# Shaping a minibinder against a nucleotidyltransferase domain protein

The starting design is a helical minibinder of 71 residues that lays its first and third helices against a mostly helical patch of its target, a polymerase beta nucleotidyltransferase domain-containing protein from Gammaproteobacteria. Every structure and binding outcome here is computed rather than measured.

Target sequence: MKDSIAIQDALVELATHDENIAVLWLYGSRAKGTATARSDYDLAVAFRTFEKDPLERRLRPELLAQVWQDALGLAEDKLSLVDINLAPLPLAHAIIRTGRVLLANDRMRLIREEQRIGSMWEIDHLYHQRHFA

Starting binder: SISYEDLLVELVKEMMRFAFKHGSEIGGREEMVREFRKVFEEVIKKVSGFSEEELEKAFEETVKLIFRLLQ

Structure prediction before any mutation:
């Protein structure tokens, strides 16, 4: 039997013991409090290591989701993981603004991602104001 | 249509899904590669815009990557 609290706790436990996970966020309906029991888990990850190969970099969150779904007995596609460094800017901004930090194995990395995304958002906002009034 | 990189991602995702579900039933590397070929054939039915050479290269690249990931 898997309920929302048990699944979230299990995800945090798995992430706590994964050396390559610096930060884990929950976002989307479950972070906003609008989720139903059928809602997916929308998760974002900051990985500790930089993966130089573009294909492997894209695959890391996808394969992690498969590993976690298998470990927890969850249906395919129940978990949606995004790499915070690959997320489109609007999504990355929403994650740091309205998401919840479930785990920060590396607090300095969390701070750096918040600063990076916030700065990029401000620049994009200023550009939009200047060109589209 | 999808990019070549998108095809590689989809192939790896589906082959790894197979490996998680059925890997314990497979007797060895050669048998696993034969099963990955079946997965590959199902995926490429859903895509267009790639030559036979590109598709075969994608298969070889993804199988090589998967075995590296599984070790």
């Amino acid at each position: 039997m898997k309920d929302s609290i048990a699944i979230q706790d299990a995800l945090v436990e798995l992430a706590t013991h994964d050396e390559n996970i610096a930060v884990l966020w929950l976002y989307g309906s479950r972070a906003k409090g609008t989720a139903t029991a059928r809602s997916d888990y929308d998760l974002a990850v900051a990985f500790r290591t930089f993966e130089k190969d573009p294909l492997e970099r894209r695959l890391r969150p996808e394969l992690l989701a498969q590993v976690w779904q298998d470990a927890l007995g969850l249906a395919e596609d129940k978990l949606s993981l995004v790499d915070i460094n690959l997320a489109p800017l609007p999504l990355a901004h929403a994650i740091i603004r309205t998401g919840r930090v479930l785990l920060a194995n590396d607090r300095m990395r969390l701070i750096r991602e918040e600063q990076r995304i916030g700065s990029m958002w401000e620049i994009d906002h200023l550009y939009h104001q200047r060109h589209f009034a | 249509s999808i990019s070549y990189e998108d095809l590689l991602v989809e192939l790896v995702k589906e082959m790894m899904r197979f490996a998680f579900k059925h890997g314990s039933e497979i007797g060895g590397r050669e048998e696993m590669v034969r099963e990955f070929r079946k997965v590959f054939e199902e995926v490429i039915k859903k895509v267009s815009g790639f030559s036979e050479e590109e598709l075969e290269k994608a298969f070889e690249e993804t199988v090589k990557l998967i075995f590296r990931l599984l070790q």

Helix 1 supplies most of the interface. The binder's L8, V9, V12, M16 and F20 form a hydrophobic stripe along the target's L55, R58, L59, L63, Q66 and V67. Salt bridges flank it, joining binder E5 and D6 to target R58, binder K13 to target E62, and binder R17 to target E76. From helix 3, L65 leans on the target's L55 and E56, while R68 pairs with that same glutamate.

Each step makes one edit to the parent, meaning the best design so far, and is judged against it.

## Step 1: V9Q

Problem: The binder's V9, on helix 1, rests against target R58 and L59. How does V9Q affect recognition of the target?

Solution: Predicted recognition suffers badly. The variant cannot be placed on the target with confidence, probably because a longer, polar side chain fits poorly against a leucine. The starting design remains the parent.

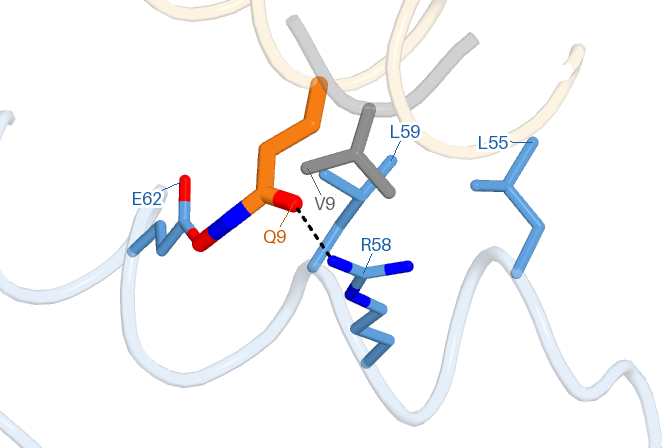
V9Q, with the old side chain in gray, the new one in orange, and target L55, R58, L59 and E62 in blue. These views use one predicted model apiece and draw its polar contacts as dashes; the discussion ignores those that don't recur across predictions.

## Step 2: D6I

Problem: The binder's D6, early in helix 1, forms a salt bridge with target R58. What's the binding outcome of D6I?

Solution: A large predicted reduction, with no dependable bound arrangement. Isoleucine cannot pair with arginine and puts a greasy group in a polar spot, either of which could contribute. D6 stays.

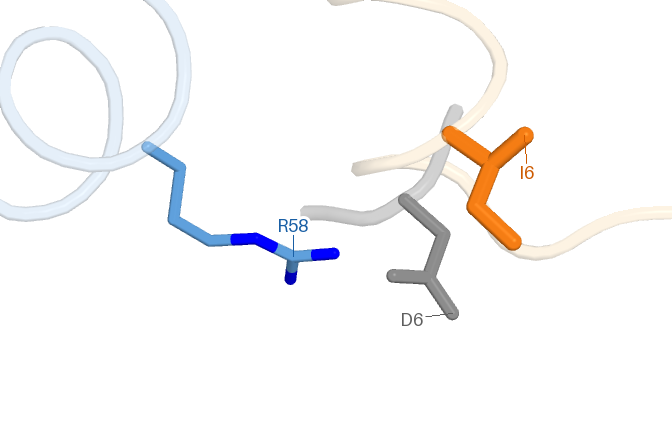
D6I beside the target's R58.

## Step 3: D6E

Problem: D6E keeps the negative charge that faces target R58 but extends it by one carbon. Would ordering it give a better binder than the parent?

Solution: No, a worse binder is predicted, and its placement is uncertain. Charge alone seems insufficient here; the shorter reach of aspartate may matter too. The edit is dropped.

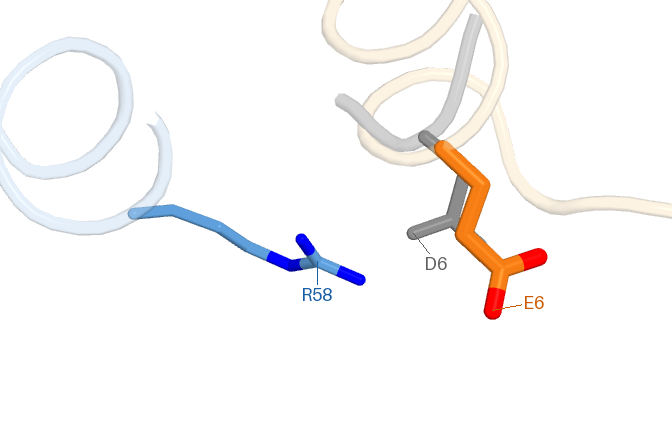
D6E shown with target R58.

## Step 4: R68A

Problem: The binder's R68 links helix 3 to target E56 through a salt bridge. Is binding impaired by R68A?

Solution: Yes, modelled binding is impaired, and no reliable complex emerges. Alanine has neither the length nor the charge to engage E56, so helix 3 probably loses a tether. R68 is kept.

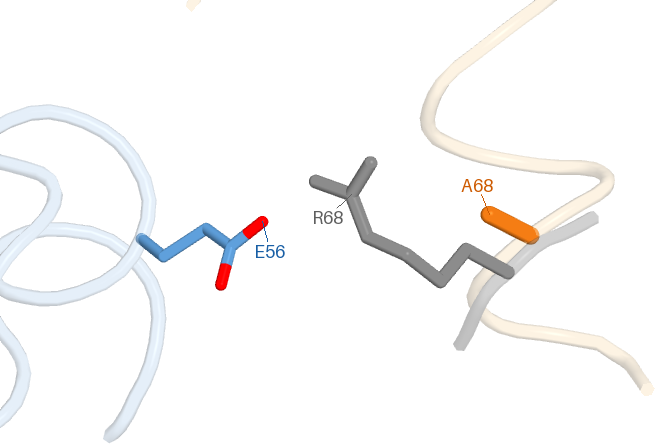
R68A near the target's E56.

## Step 5: I44V

Problem: The binder's I44 sits on helix 2 and makes no lasting contact with the target. What does I44V do to recognition?

Solution: Predicted recognition looks essentially the same. V44 also stays off the interface, although binder R17 gains a backbone hydrogen bond to target Q66. The fold presumably tolerates losing one carbon here. With no clear benefit, the parent is unchanged.

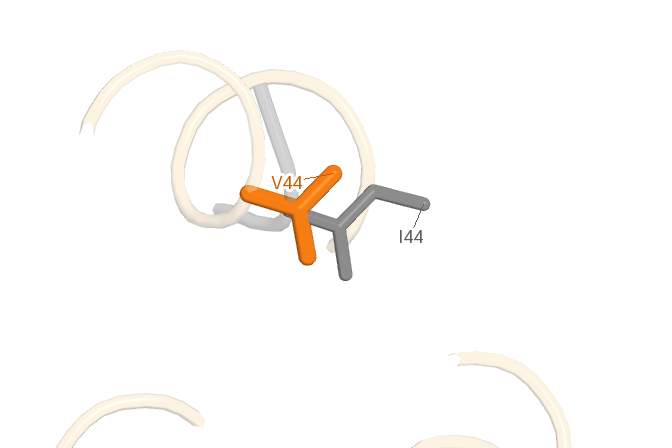
I44V, with no target residue near enough to be drawn.

## Step 6: L65W

Problem: On helix 3, the binder's L65 lies against target L55 and E56. What's the binding outcome of L65W?

Solution: A reduction in predicted binding. Tryptophan keeps both contacts and also reaches target L59, while binder R17 picks up a backbone hydrogen bond to target Q66. These additions don't explain the decline, though the bulky ring may crowd the junction. The edit is set aside.

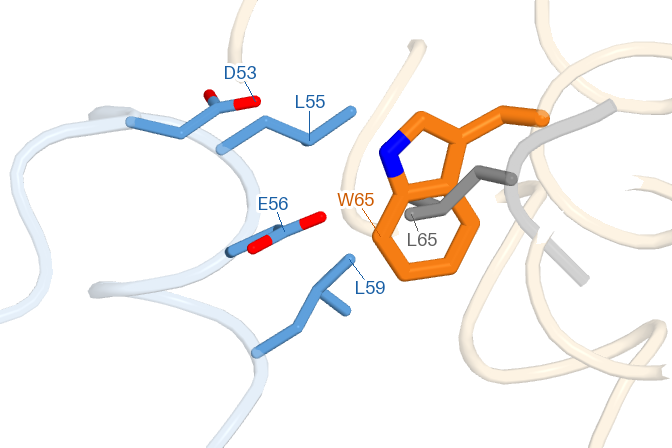
L65W among target D53, L55, E56 and L59.

## Step 7: E5F

Problem: The binder's E5, near the start of helix 1, lies along target R58 and forms a salt bridge with it. Would ordering E5F give a better binder?

Solution: Yes, a better binder is predicted. F5 gives up the salt bridge but touches target P54 and L55 as well as R58, and binder R17 gains a backbone hydrogen bond to target Q66. Proline, leucine and the stem of an arginine offer a nonpolar surface that likely suits a phenyl ring. This variant becomes the parent.

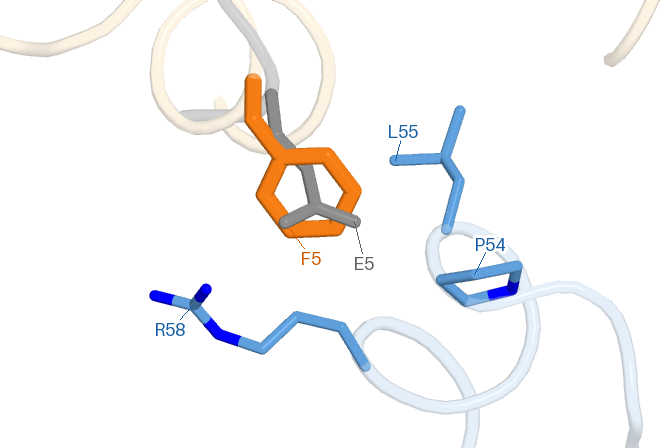
E5F with the target's P54, L55 and R58.

## Step 8: D6E alongside F5

Problem: In the new parent, binder D6 has no persistent target contact. Is binding impaired by D6E in this setting?

Solution: Yes, predicted binding is severely impaired, with no well-defined complex. Direct contacts don't account for this. Aspartate may support the start of the helix or the local electrostatics in a way glutamate cannot. D6 stays.

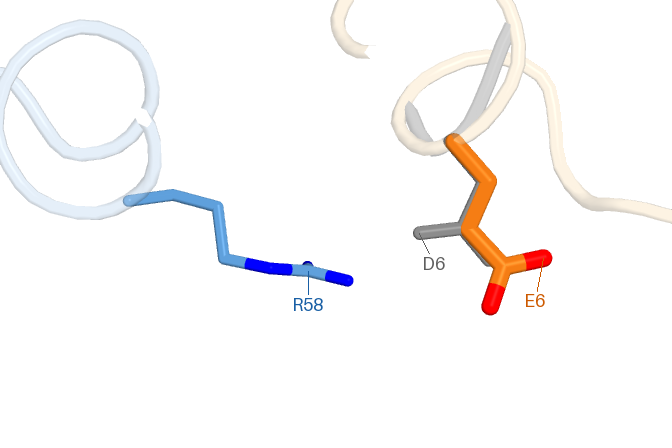
D6E near target R58, with the variant laid onto the parent's pose.

## Step 9: F5S

Problem: The binder's F5 covers target P54, L55 and R58. How well is the target recognised after F5S?

Solution: Recognition suffers greatly in the prediction. Serine makes a hydrogen bond to R58 but loses the ring's packing. This suggests that covering the nonpolar patch is worth more than a small polar contact, and F5 is retained.

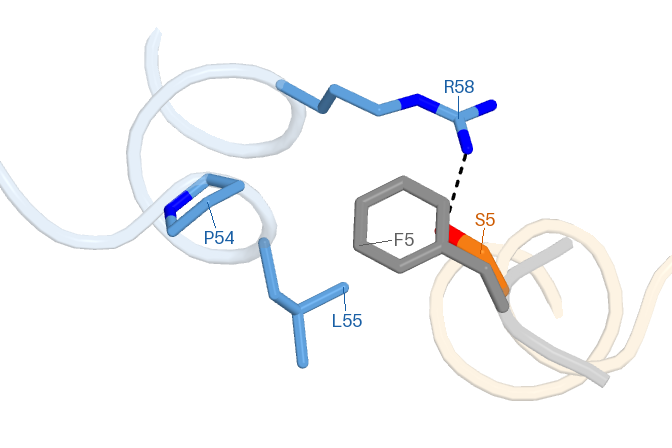
F5S beside target P54, L55 and R58.

## Step 10: V9T

Problem: The binder's V9 now nestles among target L55, R58 and L59. What's the binding outcome of V9T?

Solution: A steep predicted reduction, leaving the binding mode unresolved. Threonine has almost the shape of valine, with a hydroxyl replacing a methyl, so the likely cost is burying a polar group between leucines. The parent keeps V9.

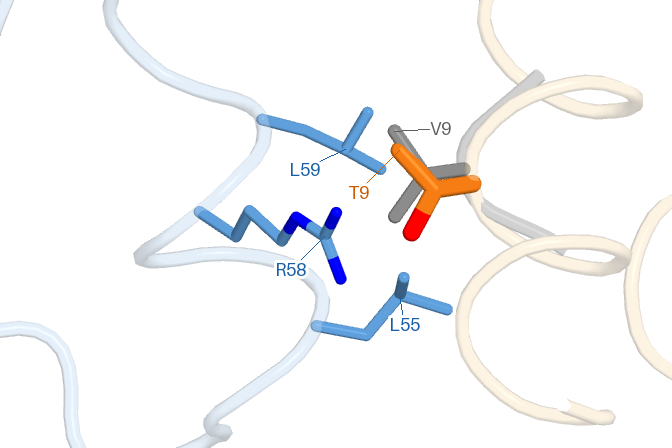
V9T with target L55, R58 and L59.

## Step 11: V9G

Problem: V9G removes the binder side chain that meets target L55, R58 and L59. Would ordering it improve on the parent?

Solution: No, it is expected to bind far worse, and it finds no convincing seat on the target. Glycine probably leaves a hollow in the interface, and its flexibility may loosen helix 1. The edit is discarded.

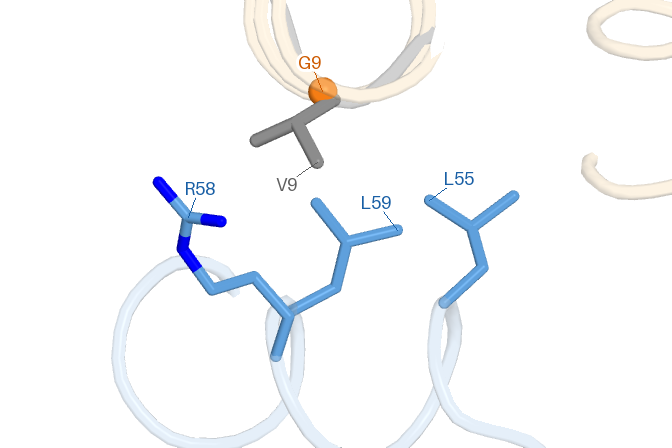
V9G overlaid on the parent's pose, near target L55, R58 and L59.

## Step 12: L69G

Problem: The binder's L69, near the end of helix 3, only grazes target E56 and L63. Is binding impaired by L69G?

Solution: Yes, computed binding is heavily impaired, and the complex becomes uncertain. Such light contacts hardly explain so large a loss. Leucine may help hold the binder's own helices in position, whereas glycine tends to fray a helix. L69 stays.

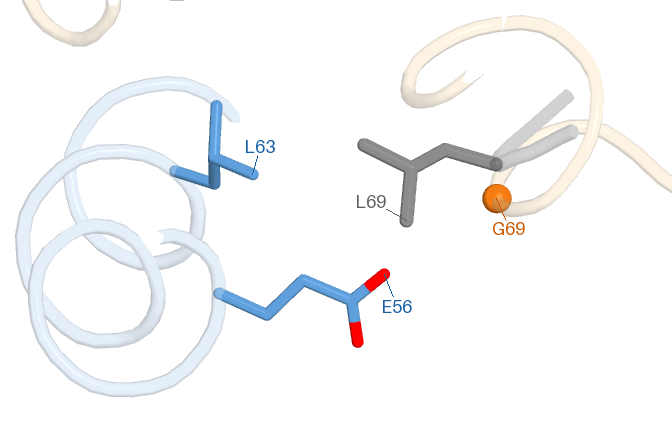
L69G near the target's E56 and L63.

## Step 13: R17V

Problem: On helix 1, the binder's R17 lies against target E76, forms salt bridges with E76 and D77, and has a backbone hydrogen bond to Q66. What effect does R17V have on recognition?

Solution: Predicted recognition suffers sharply, with no trustworthy placement. A short, neutral valine cannot pair with the target's acidic loop, which likely removes an anchor for this end of the helix. R17 is kept.

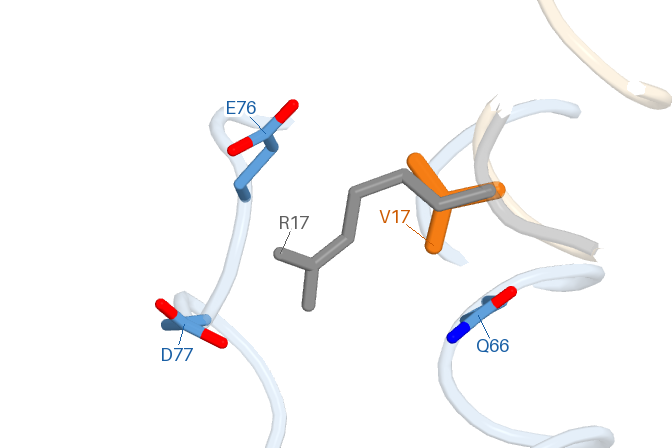
R17V laid onto the parent's pose, with target Q66, E76 and D77.

## Step 14: K13V

Problem: Midway along helix 1, the binder's K13 rests on target E62, forms a salt bridge with it, and makes a backbone hydrogen bond to Q66. What's the binding outcome of K13V?

Solution: A predicted improvement. V13 keeps the E62 packing and the hydrogen bond, while the salt bridge disappears and binder V9 loses touch with target L55. The contacts alone don't explain the gain. Perhaps a less flexible side chain costs less to hold in place than lysine. V13 joins F5 in the parent.

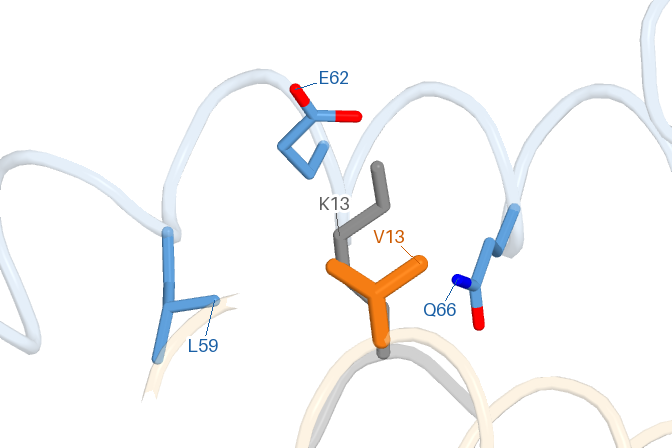
K13V among target L59, E62 and Q66.

## Step 15: L65V

Problem: L65V shortens the helix 3 side chain that leans on target L55 and E56. Would ordering it give a better binder than the current one?

Solution: Yes, the prediction is a better binder. V65 touches only L55, but other contacts appear: binder M16 with target Q66, binder F20 with target L63, and binder L69 with target E56. The backbone hydrogen bonds from binder V13 and R17 to Q66 are lost. A smaller residue may let the helices settle into better overall packing. The parent now carries F5, V13 and V65.

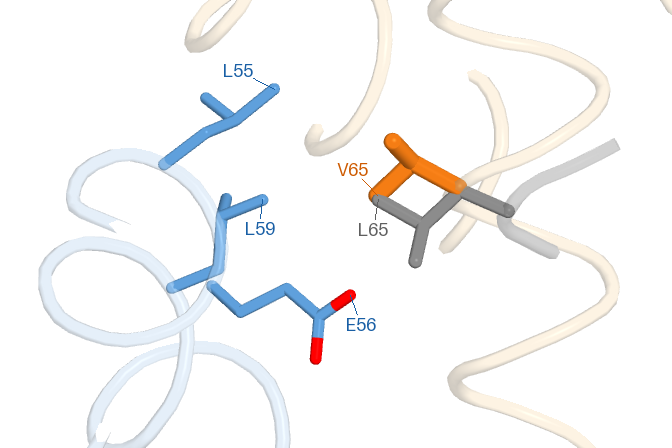
L65V beside target L55, E56 and L59.

## Step 16: V13H

Problem: The binder's V13 sits against target E62. Is binding impaired by V13H?

Solution: No, predicted binding is preserved. Histidine also rests on E62, and binder R17 gains a salt bridge with target E76. The position seems to accept quite different side chains, both shorter and less flexible than lysine. With the two designs about level, V13 stays.

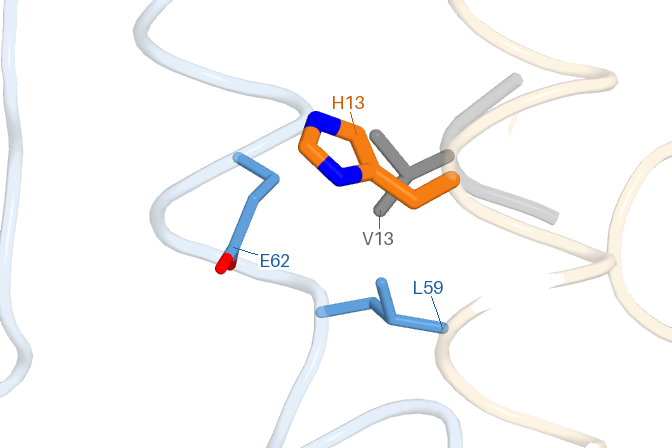
V13H with the target's L59 and E62.

## Step 17: V9I

Problem: In this parent, binder V9 contacts target L55 and R58. How does V9I change recognition?

Solution: Modelled recognition suffers severely, and the variant has no reliable bound position. Isoleucine is hydrophobic and branched like valine, so its extra carbon is the likely trouble, pointing to a site with little spare room. V9 remains.

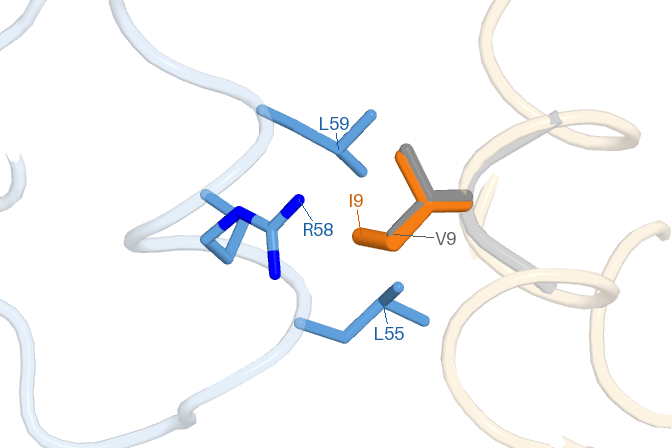
V9I among target L55, R58 and L59.

## Step 18: R17E

Problem: The binder's R17 currently forms a salt bridge with target D77. What's the binding outcome of reversing its charge with R17E?

Solution: A large reduction in expected binding, without a credible complex. Glutamate would face the target's E76 and D77, probably turning attraction into repulsion. Together with R17V, this suggests that the loop favors a long, positive partner. R17 stays.

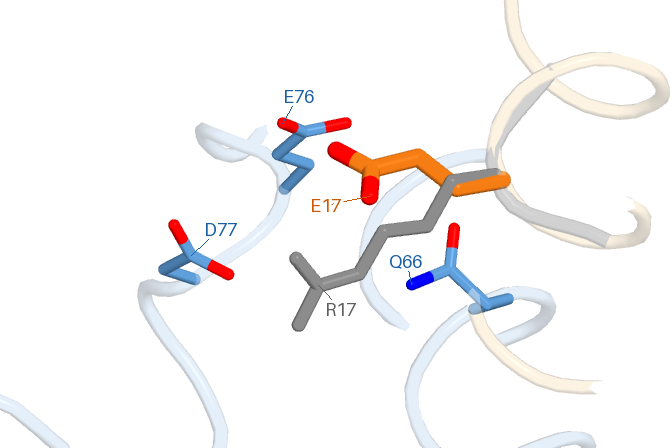
R17E superimposed on the parent's pose, with target Q66, E76 and D77.

## Step 19: F5W

Problem: F5W enlarges the binder ring that covers target P54, L55 and R58. Would ordering it give a better binder?

Solution: No, a much worse one is predicted, and its position on the target is unclear. The patch seems to select for size and shape as well as hydrophobicity, and tryptophan may be too broad to lie where phenylalanine does. F5 is kept.

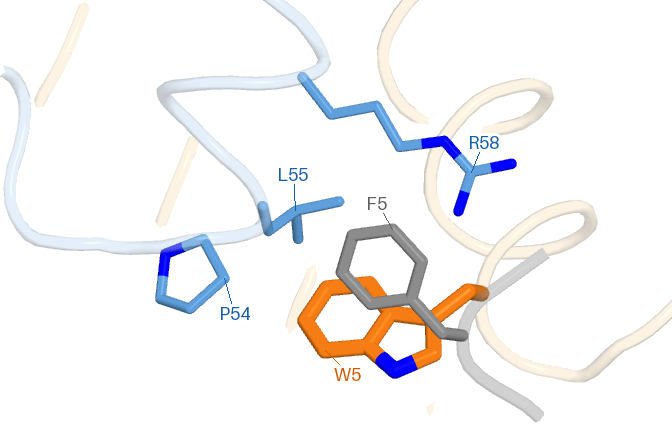
F5W next to target P54, L55 and R58.

## The design with E5F, K13V and L65V

The best design in the series carries E5F, K13V and L65V. It is predicted to bind far better than the starting design, and its interface is modelled with confidence.

Final binder: SISYFDLLVELVVEMMRFAFKHGSEIGGREEMVREFRKVFEEVIKKVSGFSEEELEKAFEETVKVIFRLLQ

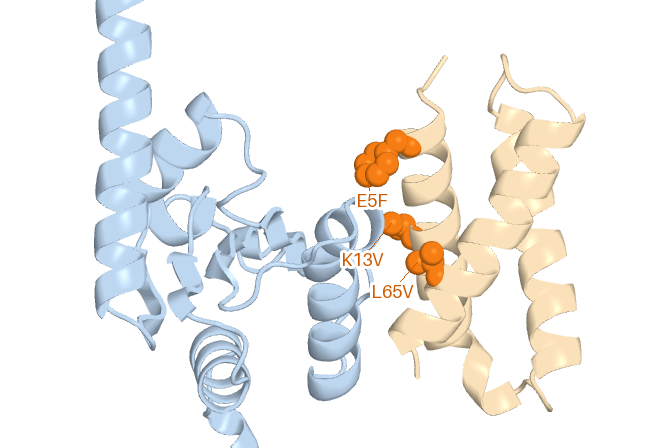
The whole final complex, with the target in pale blue, the binder in pale orange, and the side chains changed by E5F, K13V and L65V as orange spheres.

## What this target wants

The predictions favor a closely fitted hydrophobic stripe on binder helix 1. Phenylalanine at position 5 covers target P54, L55 and R58 and outperforms glutamate, serine and tryptophan. Position 9 calls for valine, since the larger, smaller and more polar replacements all fare far worse. Binder L8, V12, M16 and F20 extend the stripe from target L55 to D70, though none was varied. At position 13, valine or histidine serves against target E62, with no need for a salt bridge.

Around that stripe, the predictions favor particular charges: binder R17 facing the target's acidic loop at D77, and binder R68 facing target E56. Binder K21, also untested, pairs with target E76 in the final model. Aspartate is preferred at position 6 even without a steady contact. On helix 3, a compact valine at 65 suits target L55, and the leucine at 69, which ends up against target E56 and L59, is worth keeping.

The predictions argue against tryptophan at binder positions 5 and 65, glycine at 9 and 69, and removing the positive charge at 17 or 68. Even conservative edits such as D6E and V9I are costly in predicted binding, so chemical similarity is no substitute for checking the fit.